Editing an antibody against an LTXXQ motif family protein

The target was an LTXXQ motif family protein from Chitinophagaceae. Its binding site spread across helices rich in arginine and methionine, together with neighbouring loops that offered polar side chains and exposed backbone.

The target sequence was: MKKLFFLVVLFTMVYSTKVDAQQNGDRDPAAMMQRMKERIKPSLIEKTKLTDAQADKVIEINFSNQRKRRDIRMDQTLTDEERTKKNTELLEAQNASLKAIPLTDDQVKDVNTFFEEMRKEQMQRRQNSGNGGN

The binder was an antibody Fv, which began as: VH: EVQLVQSGAEVKKPGSSVKVSCKASGGSFLNDVISWVRQAPGQGLEWMGGIIPMLSYANYAQKFQGRVTITADESTSTAYMELSSLRSEDTAVYYCARMDYEGLDFVSWGQGTLVTVSS VL: NFMLTQPHSVSESPGKTVTISCTRSSGNIAKNFVYWYQQRPGSAPTTVIYRASKRPSGVPDRFSGSIDSSSNSASLTISGLKTEDEADYYCQSPDSNFAYIVFGGGTKLTVL

Predicted structure:
Amino acid sequence: MKKLFFLVVLFTMVYSTKVDAQQNGDRDPAAMMQRMKERIKPSLIEKTKLTDAQADKVIEINFSNQRKRRDIRMDQTLTDEERTKKNTELLEAQNASLKAIPLTDDQVKDVNTFFEEMRKEQMQRRQNSGNGGN
Amino acid sequence: EVQLVQSGAEVKKPGSSVKVSCKASGGSFLNDVISWVRQAPGQGLEWMGGIIPMLSYANYAQKFQGRVTITADESTSTAYMELSSLRSEDTAVYYCARMDYEGLDFVSWGQGTLVTVSS
Amino acid sequence: NFMLTQPHSVSESPGKTVTISCTRSSGNIAKNFVYWYQQRPGSAPTTVIYRASKRPSGVPDRFSGSIDSSSNSASLTISGLKTEDEADYYCQSPDSNFAYIVFGGGTKLTVL
Repeated sequence: MKKLFFLVVLFTMVYSTKVDAQQNGDRDPAAMMQRMKERIKPSLIEKTKLTDAQADKVIEINFSNQRKRRDIRMDQTLTDEERTKKNTELLEAQNASLKAIPLTDDQVKDVNTFFEEMRKEQMQRRQNSGNGGN
Repeated sequence: EVQLVQSGAEVKKPGSSVKVSCKASGGSFLNDVISWVRQAPGQGLEWMGGIIPMLSYANYAQKFQGRVTITADESTSTAYMELSSLRSEDTAVYYCARMDYEGLDFVSWGQGTLVTVSS
Repeated sequence: NFMLTQPHSVSESPGKTVTISCTRSSGNIAKNFVYWYQQRPGSAPTTVIYRASKRPSGVPDRFSGSIDSSSNSASLTISGLKTEDEADYYCQSPDSNFAYIVFGGGTKLTVL
């Protein structure tokens, strides 16, 4: 807890205190989530017109689902059919979580479109890097 | 293809610091992870830490926590690794490597930077 | 935290097949990807297998990778050995939650 709070405080207090700002970022999911929100939220709000509080919850749900999607992809015990089923179930659960914020059906659609476009740009960048993964 | 070009070899005294650069050429690294891996003479590869440049978010192996700082400059597509309080056992070749953020695939490696710490 | 254990060295004649093992000490090797790197003396490592069994462009199909869940291990297999295959080989696997990357100790392949 102290390391998490210390890293977050140092990052927001600008350059006058350089000591130890970034000592253990990935063992601090709250700090990673905060940086994700800072980077993504302005564009998300512009495109979807969500409130600040709605956008925070959307980003949290998207980050959680990104981790779950990676776990499904890395699980070499699954068949392709099983993987497809799990990804479909994950999308259905994501949409239910988005509606529970609450979001309207149109807002859920806009959110899913926003992240789909972001993911497509990321996929194109991977293909252009020559590591043409699956 | 994106190439990673590292700064030149350095000779350092114990107790000093070194800052190694890693410049991406032929493309952007914003959506990647830039990782730092070292190799002492006759030894294996040792992960030190990495940064997600888009998030300015660095992560360090526990062994190096408190001595290593990893940063990135988006405008120059350059990552940096600074190791402080150098000791003779820090003599090693230091590699940067580009990794895919989603799969953590090592996509490409820099040429390596020899850092020699001698008393 | 986990460890990846490799044999220290292996040797085999040109034209033959060699297999290098990589055993994970805890957790399930099949739930995380395994990567294999080749390193010739004085050179940076290069990827020969990614995501357990895939080859980057330019890597010959005589390099292959596999997983054995029962022994919690991965294997790199090089068939039709050539003298140019003489190198150090490292396996690597991440923790699935972004956090930690582990390299095996390395295997020196000698082609005699």

Residues are numbered sequentially along each chain, rather than by an antibody convention. All structures and outcomes here were computed from models of the interface, and none was measured. Each mutant was made from the best design so far, the incumbent, and compared with it.

We begin with heavy-chain S56W + light-chain K31R. Under these edits, predicted affinity for the target went down. The serine had made a backbone hydrogen bond to target R35, and the lysine had rested against target D75 in a salt bridge. The mutant could not be placed reliably on the target, so its new contacts were uncertain and neither edit could be singled out.

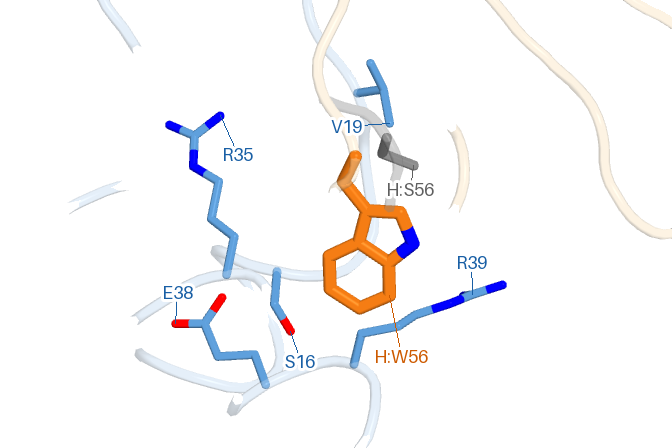
Heavy-chain S56W is shown near target R35, E38 and R39, with the old side chain gray, the new one orange and target residues blue. Dashes in these pictures mark polar contacts in a single prediction; the text follows the consensus of the predictions, so the two can differ.

For light-chain A30H + A99H, predicted binding was far lower. Light-chain A30 had paired its backbone with that of target Q76, while light-chain A99 had no lasting contact. Histidine is much larger than alanine, so crowding was possible at either position, but the models gave no trustworthy arrangement in which to check.

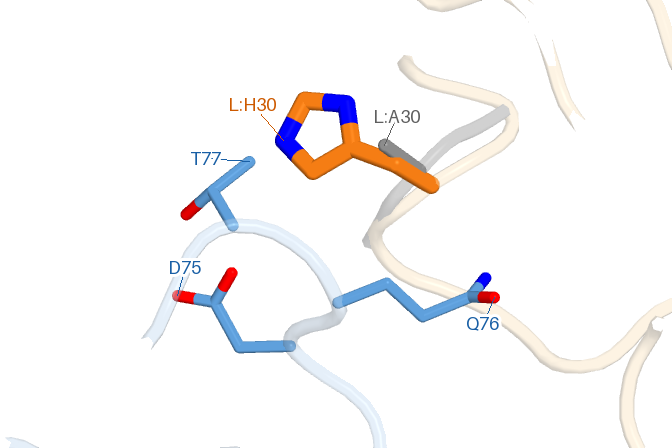
Light-chain A30H is laid onto the earlier design's pose beside target D75, Q76 and T77.

When introduced into this binder, heavy-chain M54F improved predicted binding. The methionine had leaned on target R39 and hydrogen-bonded to it through the backbone. Phenylalanine kept both interactions and, as the pose shifted, also reached target I40. Its broad, rigid ring probably covered the isoleucine and the greasy stem of the arginine more fully. This mutant became the incumbent.

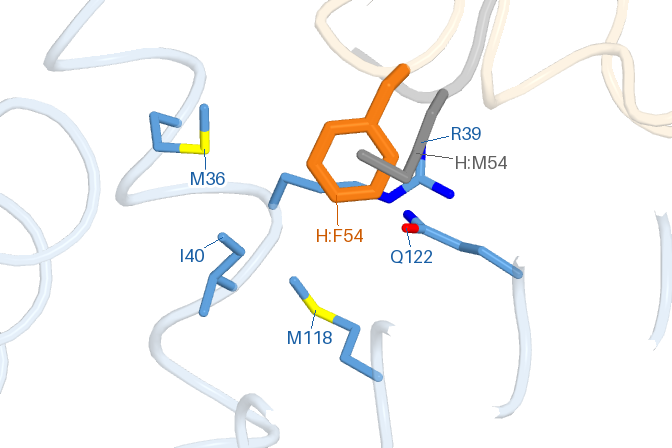
Heavy-chain M54F is shown among target M36, R39 and I40, with the old binder laid onto the new pose.

The light-chain A52S edit was roughly neutral for predicted binding. Alanine had only grazed target Q76, whereas serine hydrogen-bonded to it, and in the shifted pose light-chain I29 and A30 added backbone bonds to the same residue. Polar groups must give up water to pair with each other, which may explain the lack of a net gain. The incumbent stayed.

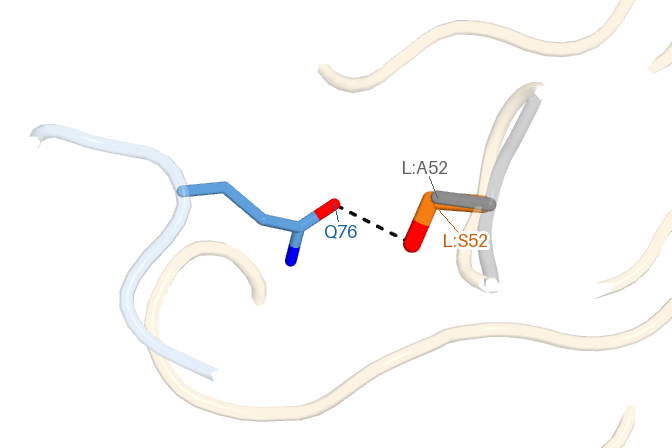
Light-chain A52S is shown beside target Q76, with the old binder laid onto the new pose.

Carrying heavy-chain E102R, the binder was predicted to bind worse than the incumbent. This glutamate in CDR-H3 had hydrogen-bonded to target Q66 and held target R73 by a salt bridge and a backbone bond. Arginine found no stable partner, and the pose moved, trading contacts elsewhere. A positive charge was probably unwelcome so close to a target arginine.

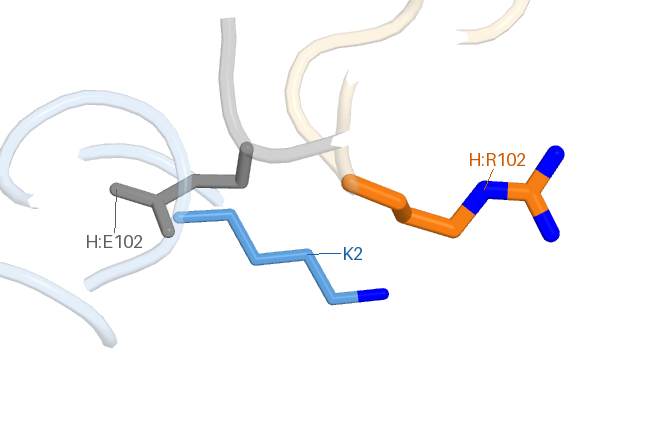
Heavy-chain E102R is shown with target K2, the old binder laid onto the new pose.

Under heavy-chain S56W + light-chain Y100I, computed affinity went down. Tryptophan lay against target R35 but lacked the serine's backbone bond, and isoleucine lost the tyrosine's contact with target F5. The binder also shifted, separating heavy-chain F54 from target I40 and breaking the bond from heavy-chain Y57 to the backbone of target D28. Tryptophan may have been too bulky for this part of CDR-H2, though it was never tested alone.

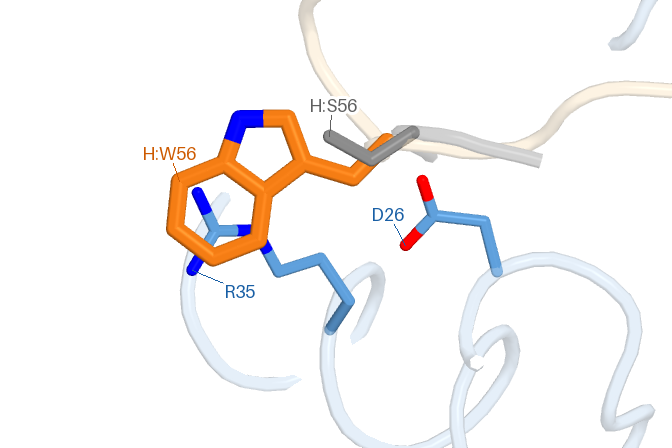
Heavy-chain S56W is shown near target D26 and R35, with the old binder laid onto the new pose.

For light-chain K31L + Y100L, modelled binding was lower. The leucine replacing lysine still touched target D75 but could not form a salt bridge, and the other leucine gave up target F5. Light-chain N97 also lost its hydrogen bond to target R67 as the pose moved. The missing charge, the missing ring or both could have been responsible.

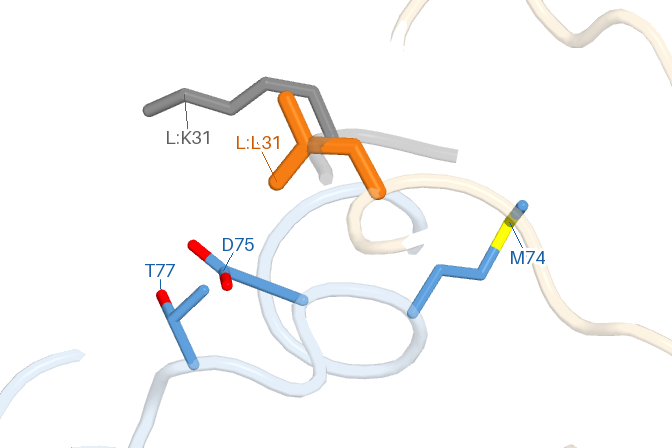
Light-chain K31L is shown beside target M74, D75 and T77.

When introduced together, heavy-chain N59E + light-chain N97D improved predicted binding. Heavy-chain position 59, previously without a settled partner, now lay against target R27. Light-chain position 97 left that arginine, exchanged its hydrogen bond to target R67 for a salt bridge, and gained a backbone bond to target R70. In the new pose, heavy-chain Y60 and Q62 paired backbones with target G25 and Q23. Added negative charge plausibly suited this arginine-rich surface, and both edits were carried forward.

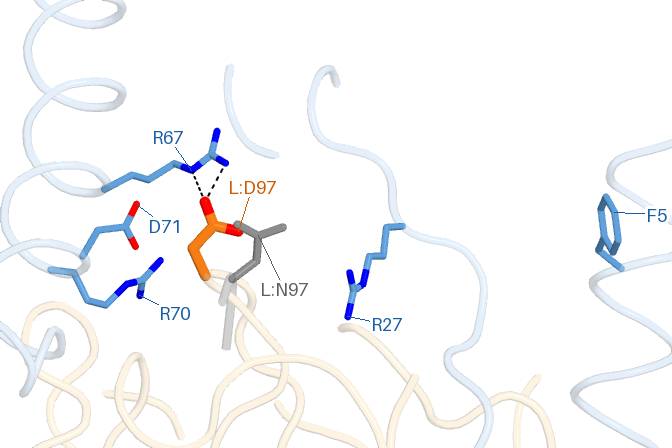
Light-chain N97D is shown among target R27, R67, R70 and D71.

The heavy-chain D105E + light-chain S57G edits hurt predicted binding. The aspartate had formed a salt bridge with target R126, which the longer glutamate hardly touched. Glycine brushed target N134, where serine had made no regular contact. The pose shifted too, pulling heavy-chain W47 and Q62 away from target Q22 and Q23. In this mutant, keeping the charge was not enough to keep the salt bridge.

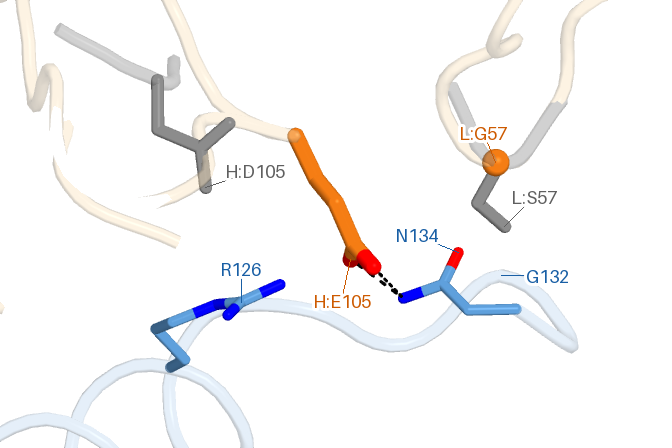
Heavy-chain D105E + light-chain S57G are shown with target R126, G132 and N134, the old binder laid onto the new pose.

Carrying heavy-chain F106Y + light-chain A52S, the binder was predicted to bind better than the incumbent. Tyrosine just reached target G130, where phenylalanine had no consistent contact, and serine again hydrogen-bonded to target Q76. Heavy-chain E102 gained a bond to target Q66, and heavy-chain L104 moved from target R70 to R73. Since the serine alone had been neutral in an earlier background, the tyrosine or the combination may have helped settle CDR-H3. The pair joined the incumbent.

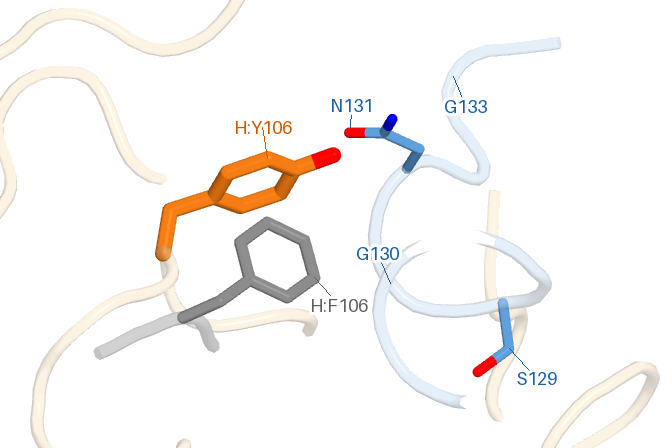
Heavy-chain F106Y is shown near target S129, G130 and N131.

Under heavy-chain D100W + E102K, predicted affinity fell. Tryptophan stayed against target R126 without the aspartate's salt bridge. Lysine abandoned the glutamate's partners, target Q66 and R73, and hydrogen-bonded to target Q122 in an altered pose. As with the earlier arginine at heavy-chain position 102, the result suggested that this loop was better served by acids.

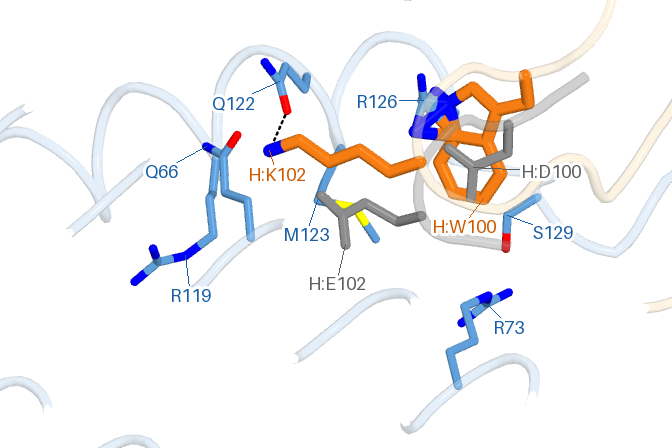
Heavy-chain D100W + E102K are shown among target Q66, R73, Q122 and R126.

For heavy-chain Y57V + D105E, computed binding was far lower. The tyrosine had rested on target D28 and M32 and hydrogen-bonded to the backbone of the former. Valine kept only the methionine contact, while glutamate sat closer against target R126 than aspartate had. As the pose shifted, heavy-chain Y60 and Q62 lost their backbone pairing with target G25 and Q23. The tyrosine may have steadied that whole loop, although the damage could not be divided between the edits.

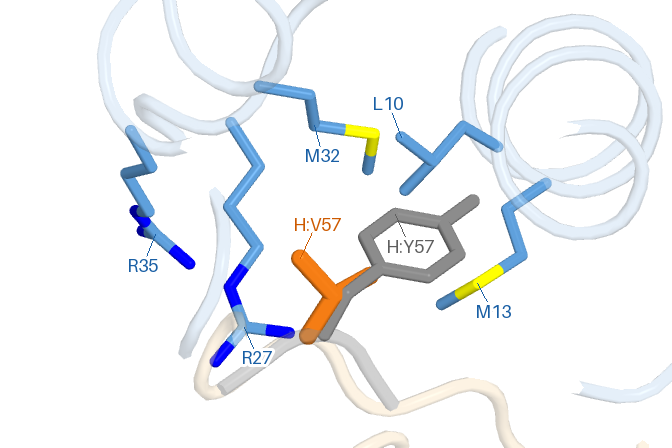
Heavy-chain Y57V is shown near target R27, M32 and R35, with the old binder laid onto the new pose.

When introduced into the incumbent, heavy-chain D100L + light-chain F33V impaired predicted binding. Leucine preserved contact with target R126 but not the salt bridge. The phenylalanine had spanned target R73, M74 and Q76, whereas the smaller valine reached only the methionine. The accompanying shift also broke the salt bridge between heavy-chain E59 and target R27. Lost charge pairing and lost coverage were both plausible causes.

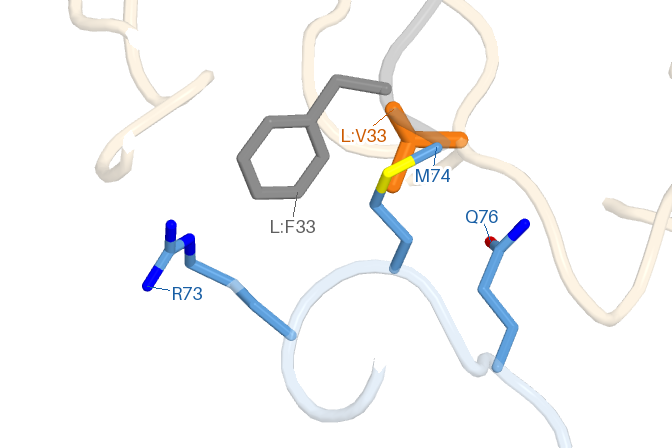
Light-chain F33V is shown beside target R73, M74 and Q76.

The heavy-chain L55I + E59N edits were about neutral for modelled binding. Isoleucine covered target M32, R35 and M36 just as leucine had. Returning to asparagine removed the salt bridge with target R27 and left a glancing touch on target D26. Gains elsewhere, including a salt bridge from heavy-chain D32 to target R125, may have compensated. The glutamate therefore looked dispensable in this setting, but the incumbent was retained.

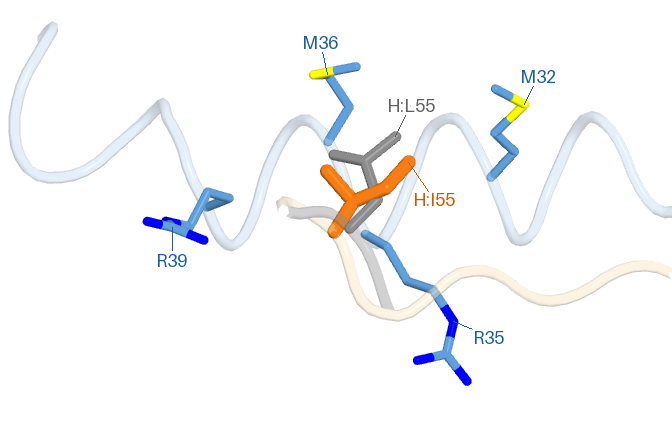
Heavy-chain L55I is shown among target M32, R35, M36 and R39.

Carrying heavy-chain Y57Q + E59W, the binder was expected to bind worse than the incumbent. Glutamine left the tyrosine's partners, target D28 and M32, to lie against and hydrogen-bond with target R35. Tryptophan met target M32 but forfeited the salt bridge to target R27. The pose moved and heavy-chain Q62 let go of target Q23, again suggesting a looser hold on that loop.

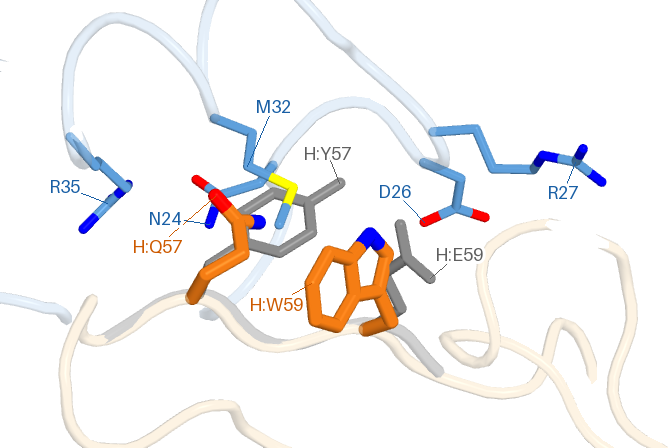
Heavy-chain Y57Q + E59W are shown near target R27, M32 and R35, with the old binder laid onto the new pose.

Under heavy-chain L30Q + Y57V, predicted affinity went down. Heavy-chain position 30 merely exchanged a faint contact with target Q122 for faint ones with target M118 and R125. Valine settled against target R35 instead of D28 and M32, and the backbone pairing with target G25 and Q23 disappeared once more. Every mutant lacking this tyrosine had fared worse, which pointed to its importance, although each carried another edit.

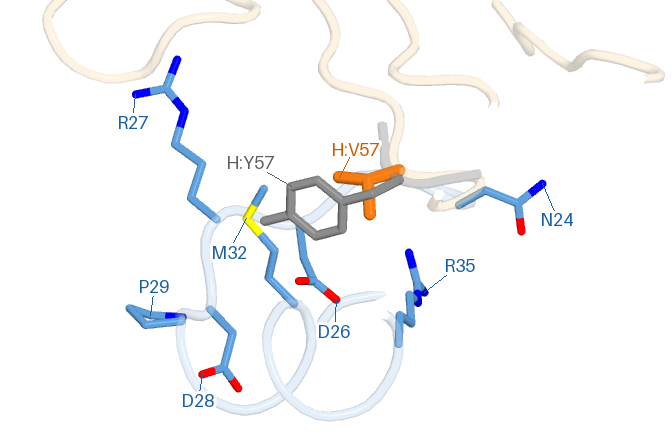
Heavy-chain Y57V is shown among target R27, D28, M32 and R35.

The best design overall carried heavy-chain M54F + N59E + F106Y and light-chain A52S + N97D. It was predicted to bind far better than the start, and its interface was modelled with confidence.

Its sequence was: VH: EVQLVQSGAEVKKPGSSVKVSCKASGGSFLNDVISWVRQAPGQGLEWMGGIIPFLSYAEYAQKFQGRVTITADESTSTAYMELSSLRSEDTAVYYCARMDYEGLDYVSWGQGTLVTVSS VL: NFMLTQPHSVSESPGKTVTISCTRSSGNIAKNFVYWYQQRPGSAPTTVIYRSSKRPSGVPDRFSGSIDSSSNSASLTISGLKTEDEADYYCQSPDSDFAYIVFGGGTKLTVL

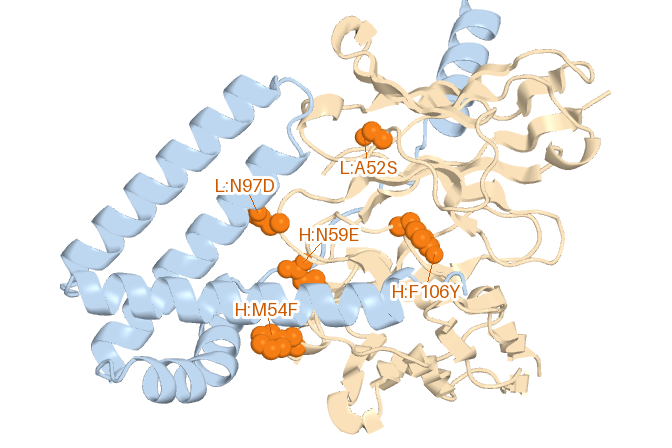
The whole final complex is shown with the target pale blue, the binder pale orange and the side chains that differ from the start as orange spheres.

So what did this target want from a binder? The predictions favored aromatic and hydrophobic side chains in CDR-H2. On the heavy chain, that meant phenylalanine at 54 against target R39 and I40, leucine or isoleucine at 55 over target M32 and M36, and tyrosine at 57 reaching the backbone of target D28. The phenylalanine was the only gain traced to a single edit.

They also favored acids facing the target's arginines, most clearly heavy-chain E102 at target R73, and probably heavy-chain D100 at target R126. Around target M74 to Q76, they favored keeping the charge of light-chain K31 and the ring of light-chain F33, on evidence from paired edits. Heavy-chain E59 with light-chain D97, and heavy-chain Y106 with light-chain S52, were supported only as pairs.

The predictions argued against positive charge at heavy-chain 102 and, less directly, against tryptophan at heavy-chain 56, histidines at light-chain 30 and 99 together, and removing the ring at heavy-chain 57 or light-chain 100. An extra hydrogen bond did not guarantee a gain. The favored binder matched the arginines with acids, covered the nonpolar patches and kept its backbone paired with the target loop around Q23 and G25.